A proline sits in a helix of this acylphosphatase, flanked by a lysine and a tyrosine, its small nonpolar ring available to a partner. Around it lies the site we are looking at, and facing it is a helical minibinder of 70 residues.

Here is the target: MAYQRFISVDFELCGNVQGVAMKPYTYVEANKIGVVGKMMNTEKGTIRGTIQGNKSQIENMKNYLVTRGSPYSSVSKATFYNEHEVVHREFSKFTIDPTDW

And here is the starting binder: MLEELRRLEAEIERLRARATDPRTRRDADVILEVLRIRIAQGDEVTEEEVRFARIYSNGTIAQLRADIAQ

Structure prediction before any mutation:
């Protein structure tokens, strides 16, 4: 029986990403894909977070963050970093910071 | 906490059925899904998560009411 391997990836999104309903749209998509983790607004006007899941889930979530986001957002740069395997997912669910719309 | 989420879901569903603006309806749909995900989590939902859902829901309700009034 094959081990299921989980991948952890940190990300930062630049562009018109705050105040554009990015969090609720991303929250729904993360739950649909099945990734766990978190996201938050930064003081610099970016969004930062972590996603964890299997390879397919991570690929789907990266693609979502780069190409879609919310209908109102414009991601000018997406950086993915600190990618590594984990034995266990380190979050029980995907959470969003309640600081804005 | 779950009772509030269910009340917000029901209110948004009722108003969405009457709304006509496509953007307003699309935003309502995403908030409905947020509420449904939270409700499915049951007792694991935190007060912070309920506060977040309330903020988004109240904004959505206001948008829906404005659309219906046009």
């Amino acid at each position: 029986m094959a081990y299921q391997r989980f991948i952890s990836v940190d990300f930062e999104l630049c562009g018109n990403v705050q105040g554009v309903a990015m969090k609720p749209y991303t929250y729904v998509e993360a739950n649909k894909i099945g990734v766990v983790g978190k996201m938050m607004n930064t003081e610099k006007g970016t969004i930062r977070g972590t996603i964890q899941g299997n390879k397919s889930q991570i690929e789907n979530m990266k693609n979502y963050l780069v190409t879609r986001g919310s209908p109102y957002s414009s991601v000018s740069k997406a950086t993915f970093y600190n990618e590594h395997e984990v034995v266990h997912r380190e979050f029980s669910k995907f959470t969003i910071d309640p600081t804005d719309w | 906490m779950l009772e509030e989420l269910r009340r917000l879901e029901a209110e948004i569903e009722r108003l969405r059925a009457r709304a006509t603006d496509p953007r307003t309806r699309r935003d309502a749909d995403v908030i409905l899904e947020v509420l449904r995900i939270r409700i499915a989590q049951g007792d694991e939902v935190t007060e912070e998560e309920v506060r977040f859902a309330r903020i988004y829901s109240n904004g959505t309700i206001a948008q829906l009411r404005a659309d219906i009034a046009q």

Every interface we discuss is generated by a model, and every effect on binding is predicted from it, with nothing measured. We compare each variant with the parent sequence, meaning the best design so far. Mutations are always in the binder.

## Variant 1: R51K

Following R51K, the target is predicted to be bound about as well as by the parent sequence. At this spot in the binder's third helix, neither arginine nor lysine keeps a lasting contact, and the charge is unchanged. Binder I55 picks up target P98, to no evident benefit. We keep the parent.

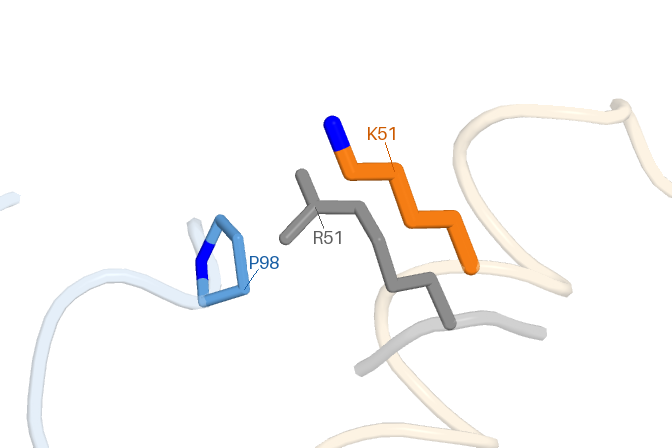
R51K near target P98, with the old side chain in gray, the new one in orange and the target in blue. Throughout, dashed lines are the polar contacts of just the one model drawn; the description keeps to bonds found in a majority of the models.

## Variant 2: V34E and Y56E

If V34E and Y56E are engineered into this binder, the target is expected to find it a far looser partner. In the parent, V34 rests against target P24 and Y27, while Y56 touches target W101 and hydrogen-bonds to the backbone of D100. The variant cannot be placed reliably. Burying a charge at position 34 is a plausible cause, though this pair cannot tell us, and we drop both.

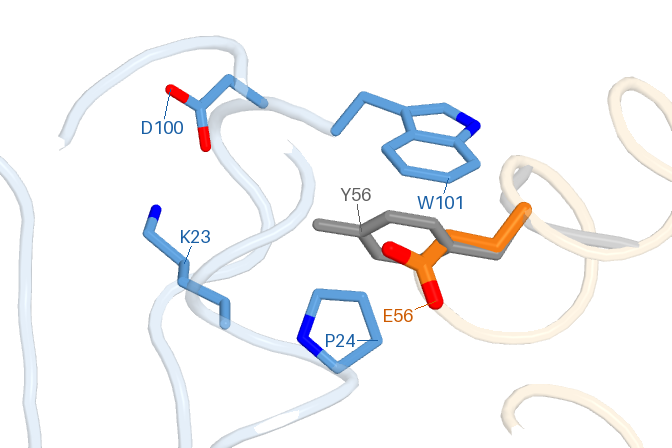
Y56E, laid onto the earlier design's pose, with target K23, P24, D100 and W101.

## Variant 3: R23E and R26K

Now we change the second helix, with R23E and R26K. The modelled outcome for binding is a steep decline. Binder R23 originally lies against target Y72, and R26 grazes target Y25, P71 and Y72. Arginine can spread its flat end over an aromatic ring, which glutamate may do poorly, but with no trustworthy pose for the variant that is a guess. The parent stands.

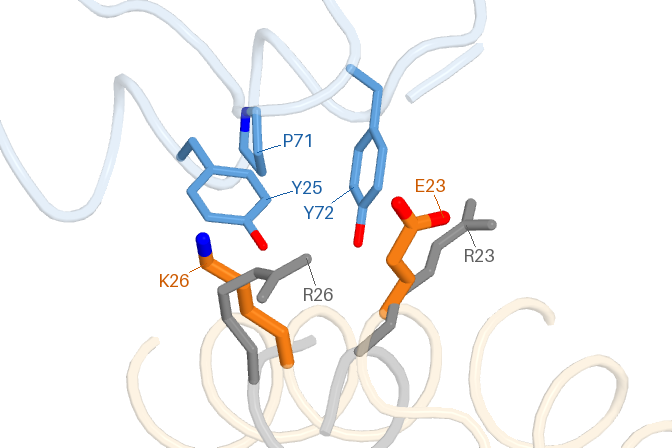
R23E and R26K beside target Y25, P71 and Y72.

## Variant 4: E33L and I37L

Next come E33L and I37L. Predicted outcome: a large loss of affinity. In the parent, E33 leans on target V28, and I37 fits against target Y27, V28 and N31. With the leucines, no convincing arrangement emerges, so we discard them. Shape may matter here more than added hydrophobicity, since leucine branches at a different carbon from isoleucine.

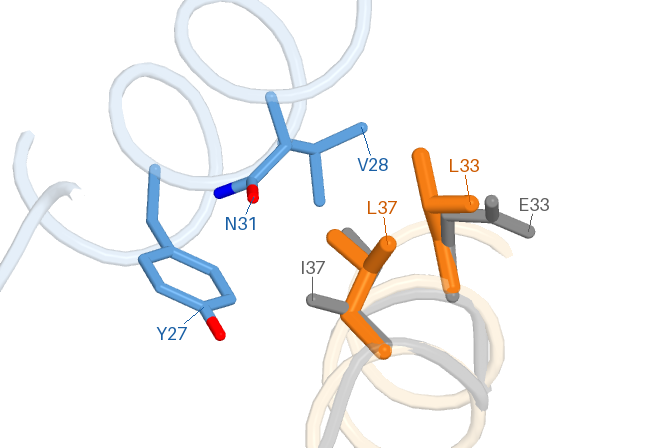
E33L and I37L, laid onto the earlier design's pose, with target Y27, V28 and N31.

## Variant 5: R38Q and E48R

Following R38Q and E48R, the target is predicted to be bound better than by the parent sequence. Where R38 presses on target Y27, the shorter glutamine only brushes it. Position 48, previously without a stable partner, now forms a salt bridge with target D97.

Elsewhere, binder Q41 gains a hydrogen bond to target K93, and binder F52 reaches target K23, while binder V30 and Y56 let go of target V28 and W101, respectively. It is tempting to credit the salt bridge, but too much changes at once. We carry both mutations forward.

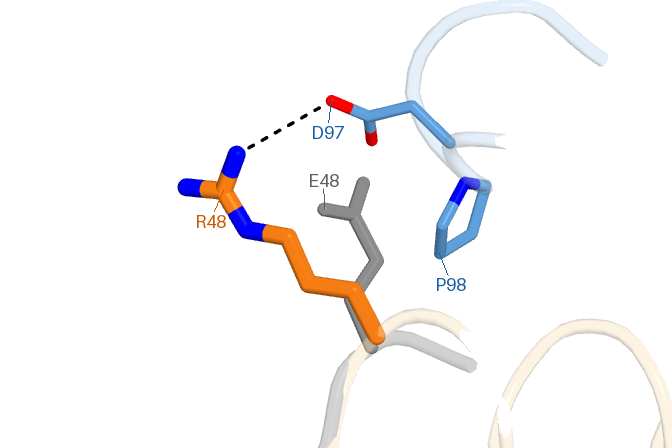
E48R with target D97 and P98.

## Variant 6: R48L and Y56F

Put R48L and Y56F into the binder, and the target is expected to find it an essentially unchanged partner. Leucine trades the salt bridge to target D97 for nonpolar contact with P98. Phenylalanine keeps the tyrosine's contact with target P24 and adds W101. Binder V30 also regains target V28, and binder E49 and F52 engage target Y27. Gains may simply offset losses, and we stay with the parent.

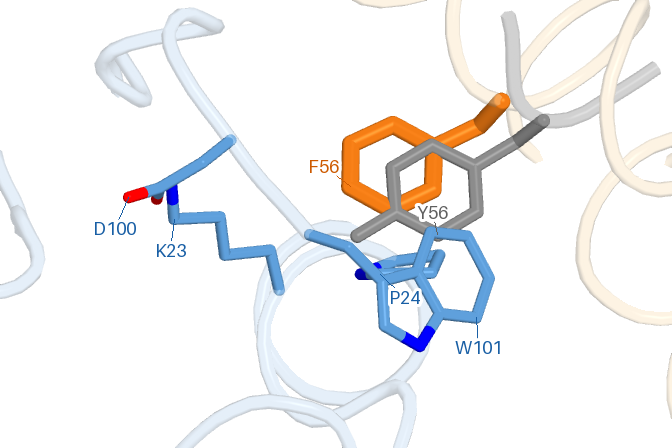
Y56F among target K23, P24, D100 and W101.

## Variant 7: I37K and F52V

The binder now receives I37K and F52V. The computed outcome is a sharp decline in binding. The parent's I37 covers target Y27, V28 and N31, and its F52 spans target K23, P24 and I96. We get no dependable structure for the variant. A charge at the first position or a smaller side chain at the second could each spoil the packing, and neither is kept.

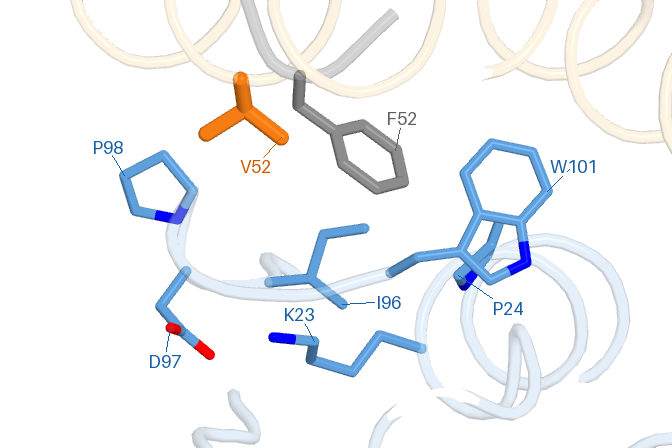
F52V with target K23, P24, I96, D97, P98 and W101.

## Variant 8: R26D and R48E

Consider R26D with R48E. Predicted outcome: little change in affinity. Position 26 leaves target P71 and just skims Y25. Position 48 gives up its bridge to target D97 and lies against P98, while binder R23 and F52 pick up target P71 and Y27, respectively. Both charges reverse at no clear cost, which suggests that the salt bridge is dispensable. The parent remains.

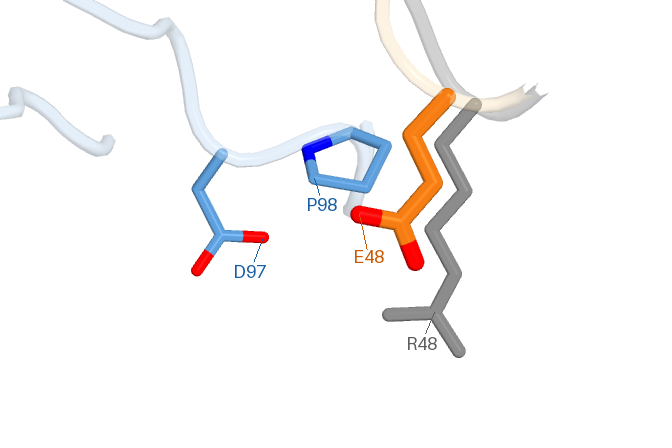
R48E beside target D97 and P98.

## Variant 9: E44D and E49D

After E44D and E49D, modelled binding to the target is better than with the parent sequence. Each acid loses a methylene yet keeps its link to target K93: a backbone hydrogen bond from loop position 44, and a salt bridge from position 49. Binder F52 adds target Y27, but it has done that in neutral variants too. Shorter acids might hold the lysine with less flexibility, though the contacts do not settle it. Both mutations go forward.

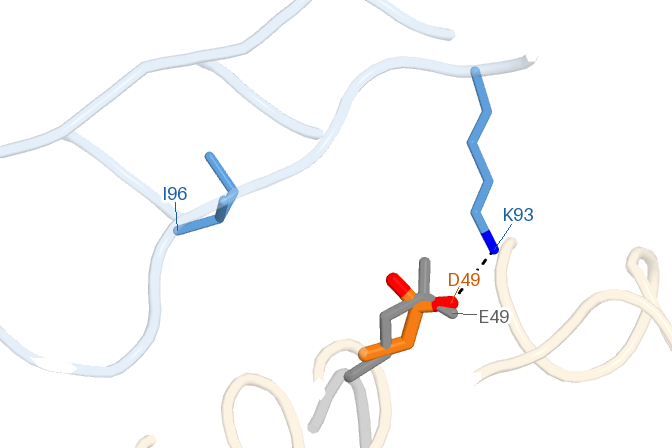
E49D with target K93 and I96.

## Variant 10: L8R

If we introduce L8R, the target is predicted to find the binder a tighter partner. Position 8 is in the first helix, and neither leucine nor arginine maintains contact with the target. The interface offers no explanation, but R8 joins the parent sequence.

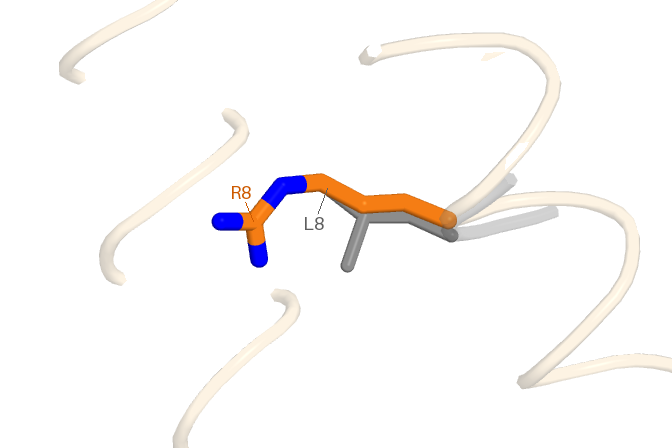
L8R, with no target residue close enough to be drawn.

## Variant 11: Y56E and I61R

We make two changes in the third helix, Y56E and I61R. The computed outcome for binding is an improvement. Tyrosine at 56 touches target K23 and P24, whereas glutamate retains only P24. Position 61 has no regular partner before or after. These contacts do not account for the gain, and we keep both mutations without crediting either.

Remember that Y56E also accompanied V34E. Its acceptance here points to V34E as the likelier culprit there, although the background has changed.

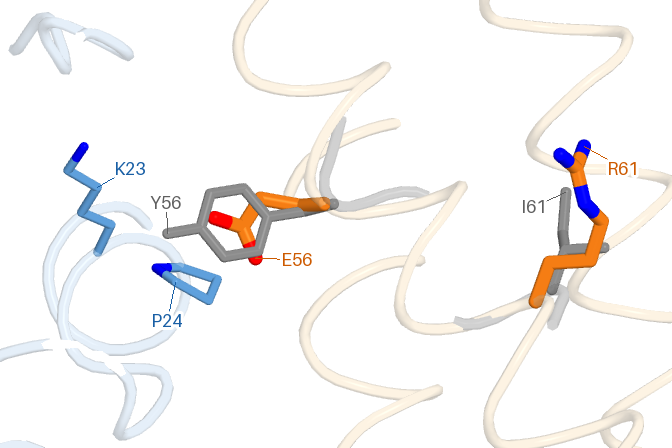
Y56E and I61R, with target K23 and P24.

## Variant 12: V45W

On to V45W, where the prediction is a large loss of affinity. Valine and tryptophan alike make only glancing contact with target K93 from this binder loop, so the contacts leave the loss unexplained. Perhaps the bulky ring fits poorly beside binder D44. We keep valine.

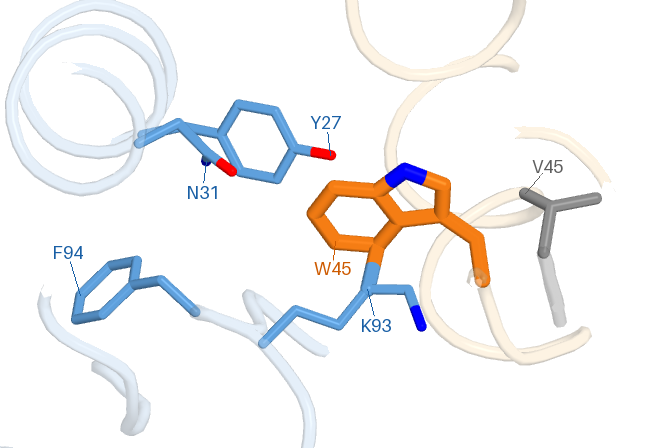
V45W near target Y27, N31, K93 and F94.

## Variant 13: R26G and R48E

Following R26G and R48E, the target is expected to be held about as well as by the parent sequence. The parent's R26 touches target P71 and hydrogen-bonds to Y72, while glycine merely grazes target Y25. Position 48 lies against target P98 either way, although glutamate brings a like charge near target D97. Neither arginine seems essential, but the variant offers no advance and is set aside.

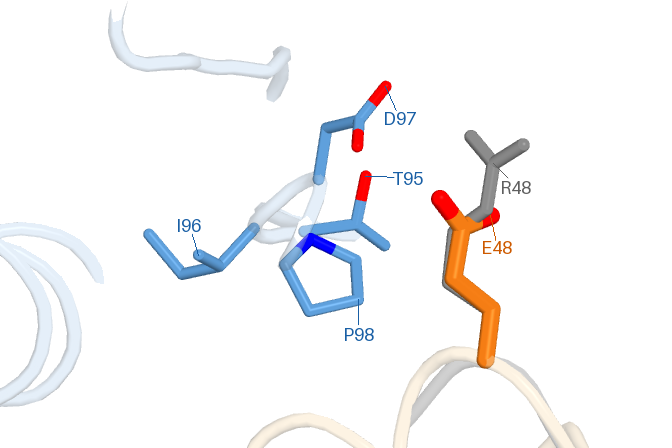
R48E alongside target T95, I96, D97 and P98.

## Variant 14: R26L and D27V

Build in R26L and D27V, and the target is predicted to find a much looser partner. Binder D27 ordinarily sits against target Y72 and hydrogen-bonds to it and to Y25. Valine cannot accept those bonds and scarcely reaches either ring, and L26 likewise keeps only faint contact with this patch. Since position 26 has just tolerated glycine, losing the aspartate is the more probable cause. We retain the parent.

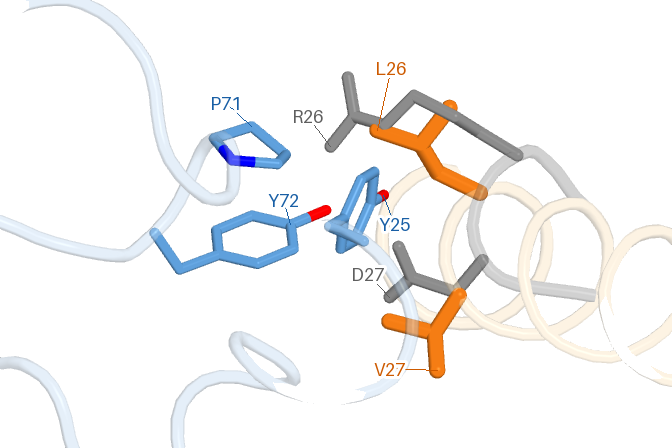
R26L and D27V facing target Y25, P71 and Y72.

## Variant 15: R26G and R51E

This time the change is R26G with R51E. Modelled binding comes out about the same. Glycine again gives up target P71 and Y72 for a light touch on Y25. At position 51, glutamate rests on target P98 just as arginine does, suggesting a contact that cares little about charge. The parent is unchanged.

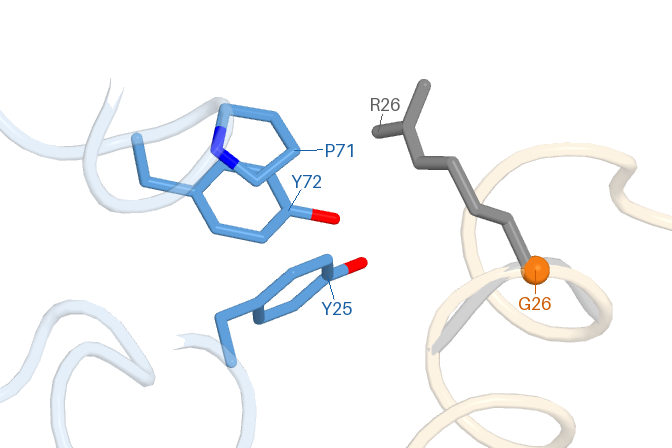
R26G near target Y25, P71 and Y72.

## Variant 16: R23H

Take R23H on its own. Predicted outcome: no real change in affinity. Arginine lies against target Y72, while the shorter histidine hardly meets it. Close packing from position 23 therefore appears optional, and the earlier loss with R23E and R26K may have had more to do with the added negative charge. We leave R23 in place.

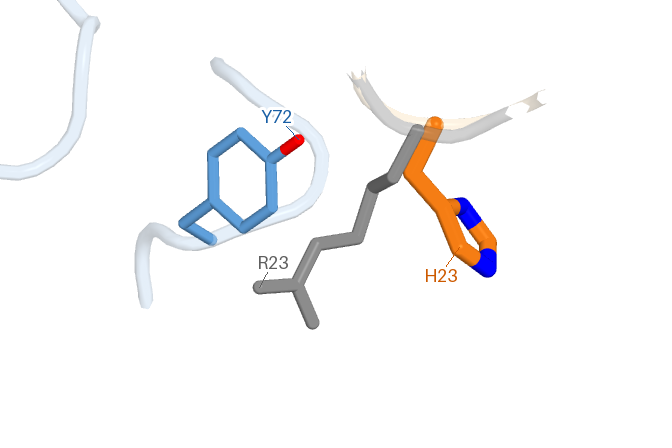
R23H next to target Y72.

## Variant 17: R23F and R48W

With R23F and R48W, the target is predicted to be bound far worse than by the parent sequence. F23 keeps the contact with target Y72 and adds a backbone hydrogen bond. W48 leaves target P98 for K23, P24, Y27, I96 and W101, and hydrogen-bonds to the target's D100 backbone.

That sounds generous, but the whole binder has shifted. Its Q41, D44 and D49 all lose target K93. New links, from binder R26, Q41 and D43 to target Y25, N31 and K93 respectively, apparently fail to compensate. We take neither mutation.

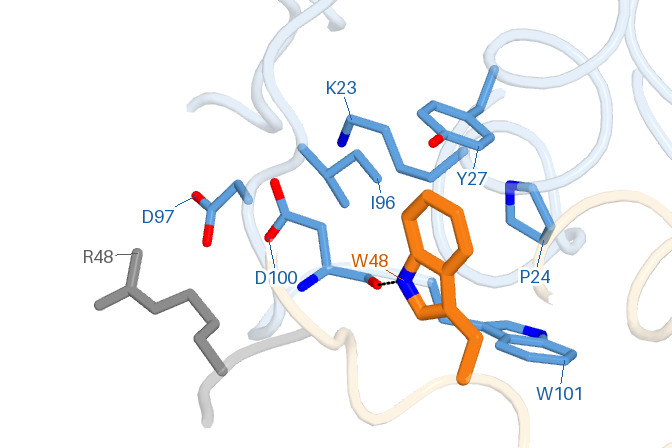
R48W, with the old binder laid onto the new pose, among target K23, P24, Y27, I96, D97, D100 and W101.

## Variant 18: E33D and F52N

If E33D and F52N go into the binder, the target is expected to find it a far looser partner. Position 33 still touches target V28. Asparagine at 52, however, abandons target K23, P24, Y27 and I96 and meets only W101. Binder E56 also moves from target P24 to W101, and binder D44 and R51 lose target K93 and P98, respectively. Removing the aromatic ring is the likelier cause, though it is not tested alone. The parent stays.

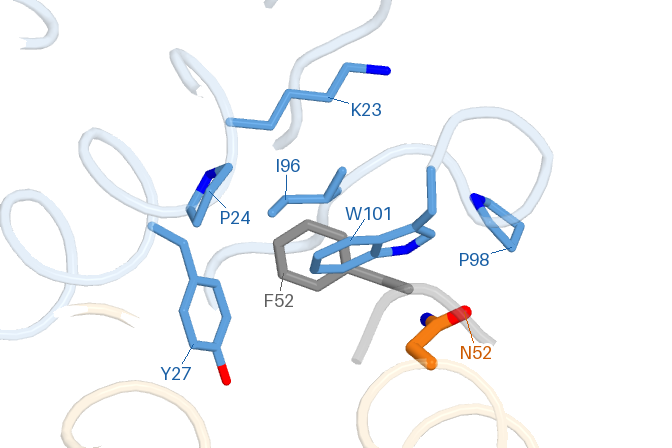
F52N with target K23, P24, Y27, I96, P98 and W101.

## What this target wants

Our best design is variant 11, carrying L8R, R38Q, E44D, E48R, E49D, Y56E and I61R. It is predicted to bind far better than the starting binder, and its interface is modelled with confidence.

Here is its sequence: MLEELRRREAEIERLRARATDPRTRRDADVILEVLRIQIAQGDDVTERDVRFARIESNGTRAQLRADIAQ

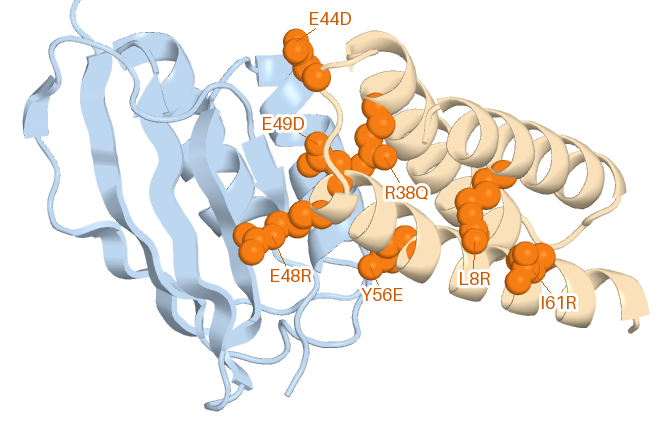
The final complex, with the target in pale blue, the binder in pale orange and side chains that differ from the start as orange spheres.

So we return to that proline, target P24. The predictions favor covering it and its helical neighbors Y25, Y27 and V28 with compact nonpolar side chains, here binder V30, I31, V34 and I37. They also favor an aromatic ring at binder position 52, reaching from that helix to target I96.

On either side, they favor polar anchors. Binder D27 accepts hydrogen bonds from target Y25 and Y72. Binder Q41, D44 and D49 gather around target K93, with the aspartates, tested as a pair, preferred to glutamates.

Binder positions 23, 26, 48, 51 and 56 allow some latitude, and position 8 shows that a predicted gain can arise without steady contact. The predictions argue against charge in the nonpolar patch, a small side chain at 52, a nonpolar one at 27, leucines at 33 and 37 together, and tryptophan at 45 or 48. Apart from V45W, those warnings are inferred from paired mutations. In these models, extra contacts are a poor trade if they pull the binder off its anchors.